The starting design is a 78-residue minibinder that lays its third and fourth helices against a helical surface of the poly(3-hydroxyalkanoate) polymerase subunit PhaE from Alphaproteobacteria.

Target: MKKNSNKAMAGKLINLRFVVWQFVRIMVQLENSSRARGQKNASTLYSYWRPAWQEIDNRLTETGKSDANAFSDLMMEQEVVLDCRNKTDLNELFRTLENVINQLKAEIKAASGNARVITDLKFERTELETLLRRLRKIGKSENKNTKKI

Starting design: SIEDELESLPEKYREKIREALESEDPGKALAKLYAEVVEEQQKLAEEGGDSDREEKDDLLKAKLLLLKYWFQVARESQ

Modelled complex:
């Protein structure tokens, strides 16, 4: 009996790289979505990435209290490397980014008349759209590799 | 507007965010306030259960708005 290809991508993890602020945005969205659905429906991607999330929050907390330049460097310049275990993790990540991007589009529309706020929201949206496109390209490459024969 | 977004938060957080935005160094003040919110979030998580759901939701809203305002301030100072 053949197993569903969604069960596991046998021994290969999908390595992903995020600027820290992108990771923060994703994890806040995952946490918020999990709370809206209740504890029993909590995101498995959120649970898998929670140690990395806790590490980043600890660093943000330490720097926020004492060193605003280090906080800024962490958020804007440093990166975190994470893995997706399978297609289910990857699809949850895509949906989460799509939700964040859609929220930003709505905020841009609602901020009509405030050019500075609109500019800042558009920066964030554009960067996350670029990230999503890159991640989808990686996902397509993994599908082709697993579909060989 | 900022005031419209802040209306969704308890007065405690609204006043702290206003004070941060009006301070001499809003980026520093917002980063410090973010740290305070995360620490409170961690305290609530250690307690467990759903009895503090409204407060947990308020902390998440505050966290998101602080990140948003921090981005705005950081880009203005560049």
């Amino acid at each position: 009996m053949k197993k569903n290809s969604n069960k596991a991508m046998a021994g290969k993890l999908i390595n992903l790289r995020f600027v820290v602020w992108q990771f923060v945005r994703i994890m806040v969205q995952l946490e918020n979505s999990s709370r809206a659905r209740g504890q029993k429906n909590a995101s498995t991607l959120y649970s898998y990435w929670r140690p990395a999330w806790q590490e980043i929050d600890n660093r943000l907390t330490e720097t926020g209290k004492s060193d605003a330049n280090a906080f800024s460097d962490l958020m804007m310049e440093q990166e975190v490397v994470l893995d997706c275990r399978n297609k289910t993790d990857l699809n949850e990540l895509f949906r989460t980014l799509e939700n964040v991007i859609n929220q930003l589009k709505a905020e841009i529309k609602a901020a009509s008349g405030n050019a500075r706020v609109i500019t800042d929201l558009k920066f964030e949206r554009t960067e996350l759209e670029t990230l999503l496109r890159r991640l989808r390209k990686i996902g397509k490459s993994e599908n082709k590799n697993t579909k060989k024969i | 507007s900022i005031e419209d977004e802040l209306e969704s938060l308890p007065e405690k957080y609204r006043e702290k965010i206003r004070e941060a935005l009006e301070s001499e160094d809003p980026g520093k003040a917002l980063a410090k306030l973010y740290a305070e919110v995360v620490e409170e979030q961690q305290k609530l998580a250690e307690e467990g259960g759903d009895s503090d759901r409204e407060e947990k939701d308020d902390l998440l809203k505050a966290k998101l708005l602080l990140l948003k305002y921090w981005f705005q301030v950081a880009r203005e100072s560049q």

Helix 3 runs past target L60, G64 and F71, while helix 4 stretches from target R35, over W21 and M76, to D120. Residues belong to the binder unless introduced as the target's. All structures and outcomes here are computed, not measured.

K32 shares a backbone hydrogen bond with target G64, and F71 rests on target W21 and M76. What does K32E/F71V do?

Prediction: The variant comes out level with the start, which remains the current lead. E32 only grazes target G64, while V71 retains target W21.

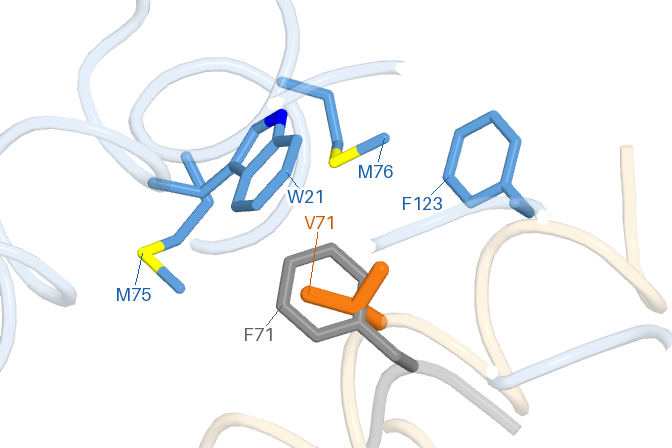
F71V beside target W21, M76 and F123, with the old side chain gray, the new one orange and the target's residues blue. In every panel, a dashed line is a polar contact in that particular model; the text goes by what most predictions agree on, which may be fewer bonds.

What about K68R/Q72R, where K68 pairs with target E107 and Q72 leans on target D120?

Prediction: It is predicted to improve binding and becomes the current lead. R68 keeps the salt bridge, though near positive target R25, and R72 brushes target V117 and D120. Long, positive arginines may suit this acidic patch.

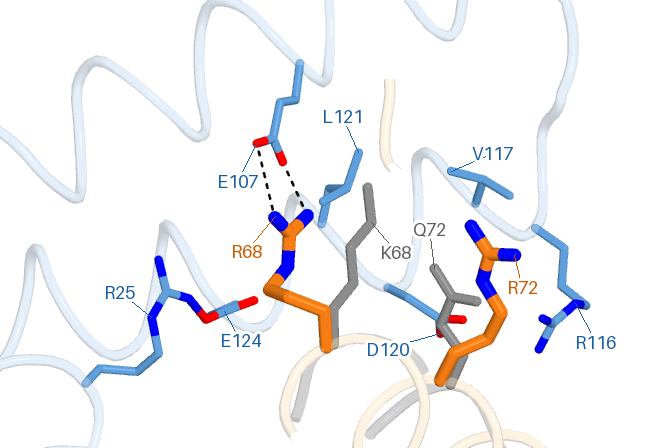
K68R/Q72R near target R25, E107, V117 and D120.

R53 sits near like-charged target R35, while K63 meets target W53 and pairs with target D57. How does R53W/K63S fare?

Prediction: The pair is predicted to be harmless but is not kept. Neither new residue holds a contact, so relieved repulsion might offset the lost salt bridge.

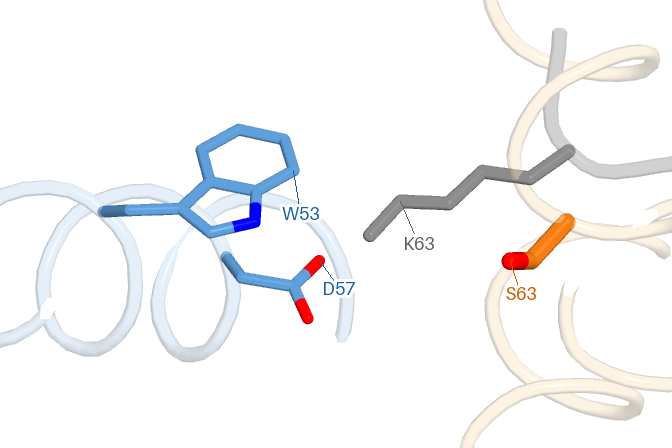
K63S beside target W53 and D57.

A31 nestles against target F71, and K56 has no lasting contact. What follows from A31G/K56P?

Prediction: The variant is far less likely to bind, by the model. G31 hardly reaches target F71, and P56 meets target R35. Glycine and proline both tend to weaken helices, so either could be responsible.

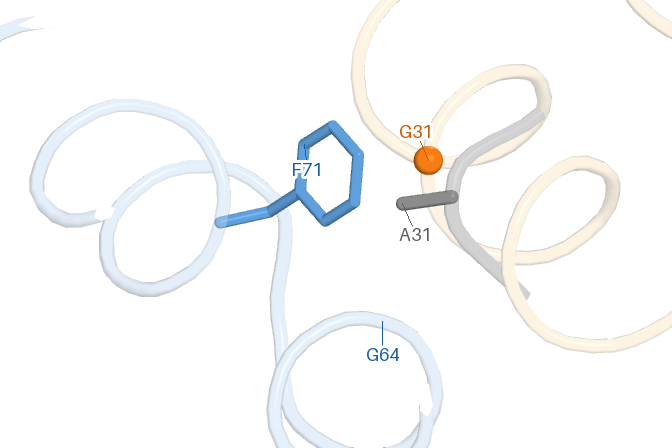
A31G beside target G64 and F71.

F71 lies against target W21, M76 and F123, and R72 skims target V117 and D120. Does F71E/R72K help or hurt?

Prediction: It is predicted to impair binding. E71 pairs with target R25, and K72 loses touch. The new salt bridge apparently cannot replace what the two edits remove.

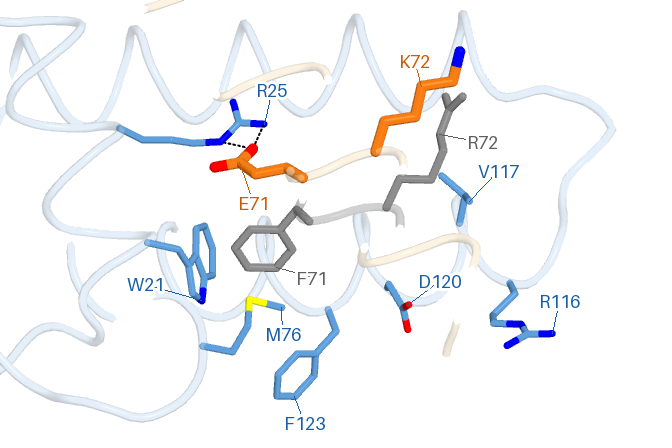
F71E/R72K among target W21, R25, M76, D120 and F123.

With K32 bonded to the backbone of target G64, and K63 engaging target W53 and D57, what does K32F/K63A bring?

Prediction: It comes out behind. F32 keeps the bond and adds target K65, while A63 contacts nothing. Since serine at 63 is tolerated alongside R53W, the ring at 32 may contribute.

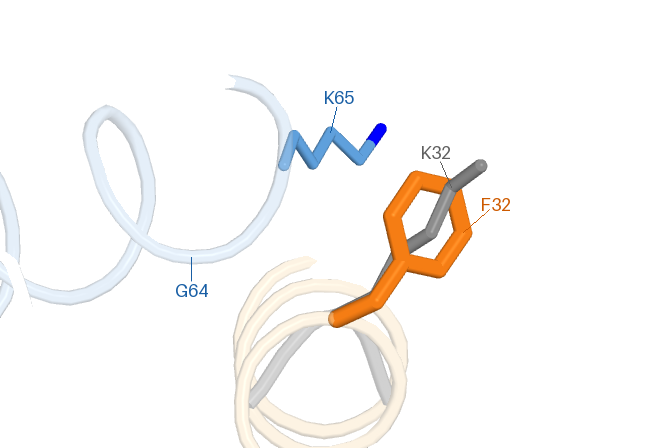
K32F beside target G64 and K65.

A31 and W70 share target F71, and W70 also covers target S72, M75 and M76. What happens with A31T/W70L?

Prediction: It is predicted to destabilize the complex greatly. L70 retains only target F71. T31 adds target G64 and A68 as its neighbours lose them, suggesting crowding at 31, lost coverage at 70, or both.

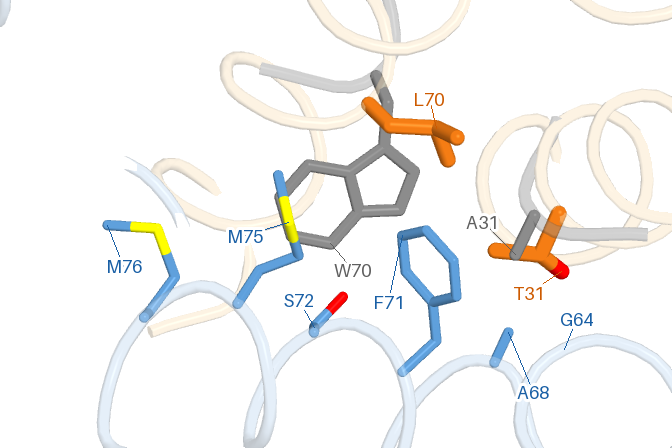
A31T/W70L among target G64, A68, F71, M75 and M76.

F71 occupies its hydrophobic patch, while R75 pairs with target D120 and touches target F123. Where does F71R/R75E land?

Prediction: It draws level and is set aside. R71 forms salt bridges with target D120 and E124, perhaps compensating for repulsion between E75 and target D120.

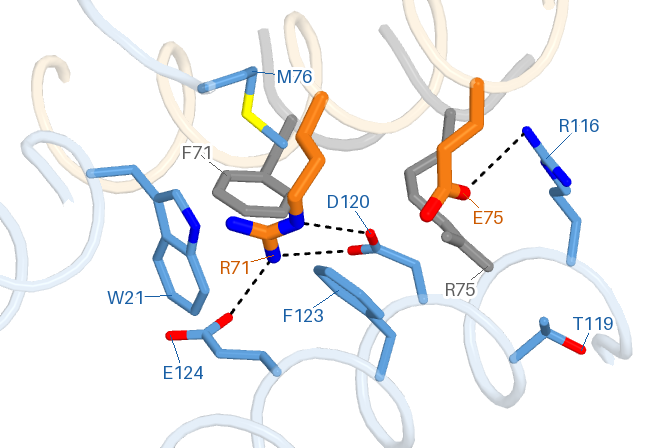
F71R/R75E near target M76, D120, F123 and E124.

A35 fits against target T61, G64 and K65, and R68 pairs with target E107. What does A35L/R68K change?

Prediction: Modelled binding is about the same, and the current lead stays. The pose shifts, L35 keeps target T61 and G64, and K68 settles against target R25 and V28. New contacts elsewhere may balance the lost salt bridges.

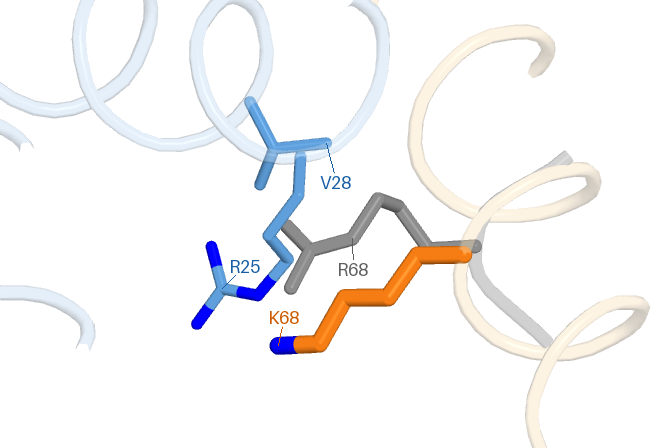
R68K near target R25 and V28, with the old binder laid onto the new pose.

W70 spans target F71, S72, M75 and M76, whereas A74 has no stable partner. How about W70F/A74K?

Prediction: This variant comes out ahead and becomes the current lead. F70 keeps all but target M75, which Y34 picks up, and K74 reaches target M76. A smaller ring with a longer neighbour may cover this hydrophobic surface better.

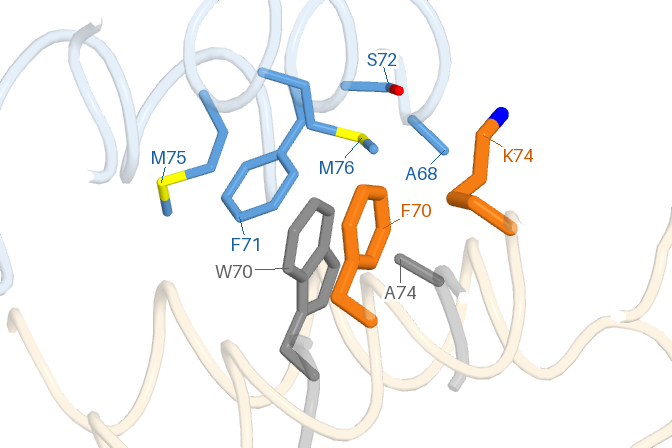
W70F/A74K against target F71, S72, M75 and M76.

L21 is off the interface, and Y34 presses against target L60, F71 and M75. Does L21V/Y34F matter?

Prediction: It is predicted to be harmless and is not adopted. F34 keeps the same partners, suggesting that the hydroxyl is dispensable.

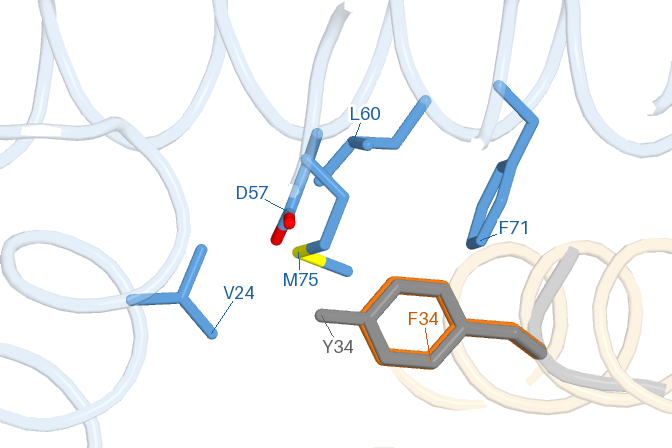
Y34F among target L60, F71 and M75.

S1 grazes target N114, while R72 now lies along target R116 and pairs with target D120. What comes of S1A/R72Q?

Prediction: The pair is predicted to be harmful. A1 stays peripheral and Q72 only brushes target D120, making the lost salt bridge the likelier cause.

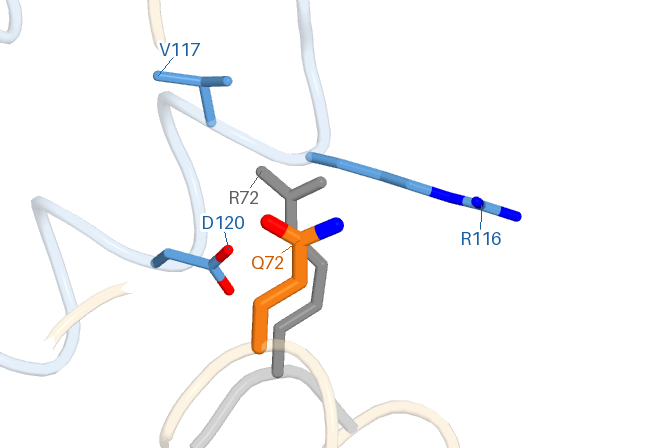
R72Q beside target R116, V117 and D120.

D57 and R75 form salt bridges with target R35 and D120, respectively. What does D57L/R75L do?

Prediction: It falls far behind. Both leucines still touch those partners but cannot match their charges, which probably explains the loss, though neither edit is isolated.

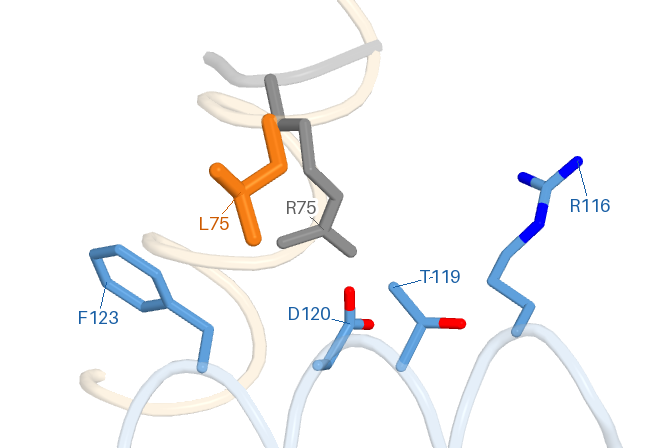
R75L near target T119, D120 and F123.

Y34 contacts target L60, F71 and M75, while D52 sits unengaged in a loop. How does Y34F/D52A compare?

Prediction: It is about as likely to bind, by the model, and is not kept. F34 preserves the contacts, again suggesting that the ring suffices.

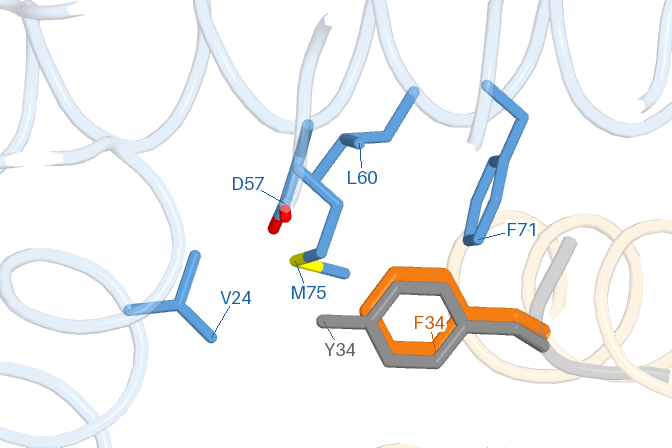
Y34F against target L60, F71 and M75.

K32 bonds to the backbone of target G64, and R68 now bridges target E107 and E124. What about K32H/R68W?

Prediction: It is predicted to destabilize the complex. H32 adds target K65, and W68 trades its position's salt bridges for target V117 and L121. The lost charge may matter, as may another ring at 32.

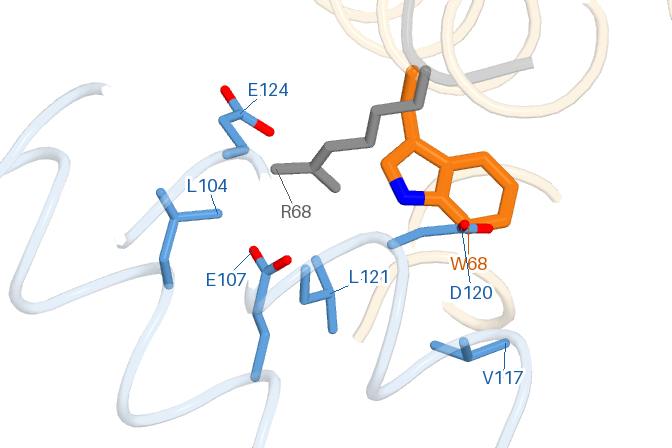
R68W among target E107, V117, L121 and E124.

L44 makes no lasting contact, and R53 has a backbone hydrogen bond with like-charged target R35. Does L44V/R53D shift the balance?

Prediction: Expected binding holds steady, and the current lead stands. D53 scarcely reaches target R35, so losing the bond and the repulsion may cancel out.

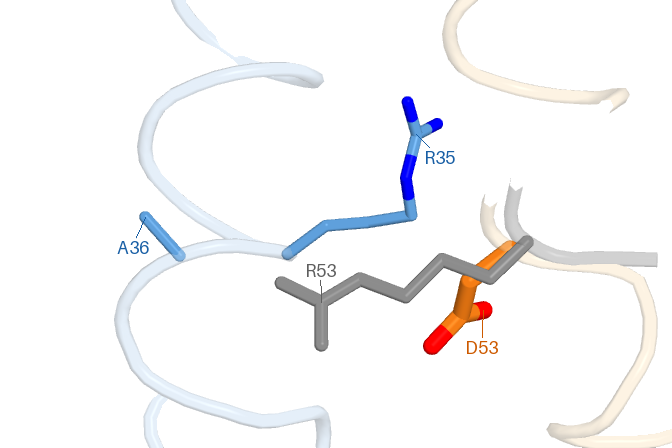
R53D beside target R35 and A36.

K63 pairs with target D57, and F71 covers target W21, M76 and F123. What results from K63Q/F71Q?

Prediction: It comes out even and is not carried forward. Q63 makes only glancing contacts, while Q71 still reaches target W21 and M76, which may be enough.

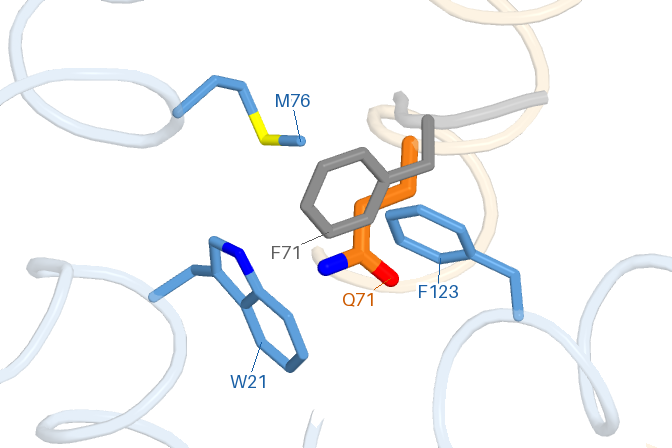
F71Q beside target W21, M76 and F123.

E5 hydrogen-bonds to target N114 and touches target V117, while A31 abuts target F71. How does E5P/A31S fare?

Prediction: The edits are predicted to be harmless but are not retained. P5 keeps target V117 and S31 keeps target F71, probably because serine is close to alanine in size.

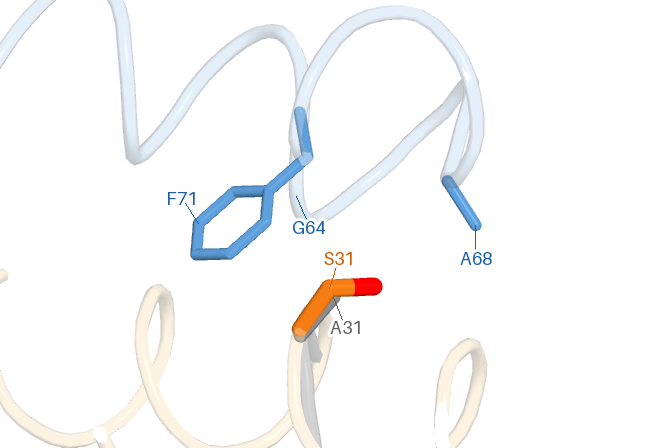
A31S near target G64, A68 and F71.

R53 bonds with target R35, and R72 engages target R116 and D120. What does R53Y/R72K yield?

Prediction: It is less likely to bind, by the model. Y53 disengages, and K72 keeps the salt bridge but leaves target R116. Because other replacements at 53 are tolerated, arginine's broader reach at 72 probably matters.

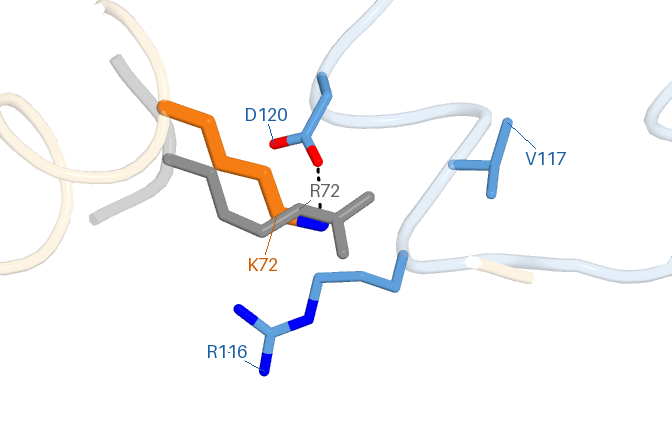
R72K beside target R116, V117 and D120.

The best design overall carries K68R/W70F/Q72R/A74K. It comes out far ahead of the start in the prediction, with a confidently modelled interface.

Final design: SIEDELESLPEKYREKIREALESEDPGKALAKLYAEVVEEQQKLAEEGGDSDREEKDDLLKAKLLLLRYFFRVKRESQ

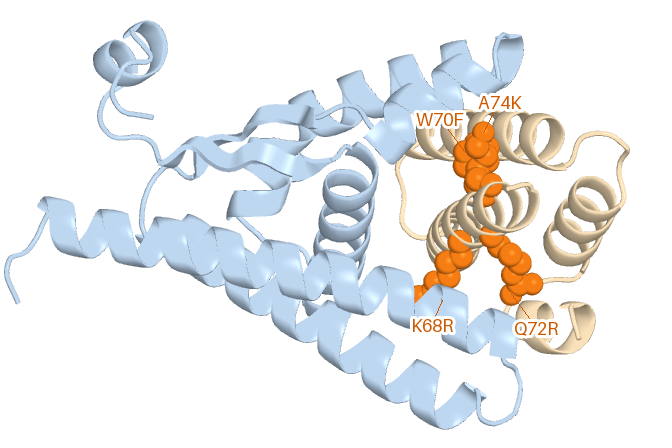
The whole final complex, with the target pale blue, the binder pale orange and the side chains that differ from the start as orange spheres.

The predictions favor a hydrophobic centre with matched charges around it. Aromatic rings at 34 and 70 cover target L60, F71, M75 and M76, with L67 and a long lysine at 74 alongside. Position 31 appears to need a small side chain, alanine or serine. Arginine is preferred at 72, facing target D120, and a positive residue suits 68, near target E107 and E124. Positions 53, 63 and 71 are more forgiving, each accepting several replacements.

Because the edits come in pairs, the warnings are inferences. The models argue against glycine or threonine at 31, rings at 32, proline within helix 4, tryptophan at 68 and leucine at 70. They also disfavor replacing both salt-bridging residues, D57 and R75, with hydrophobic side chains.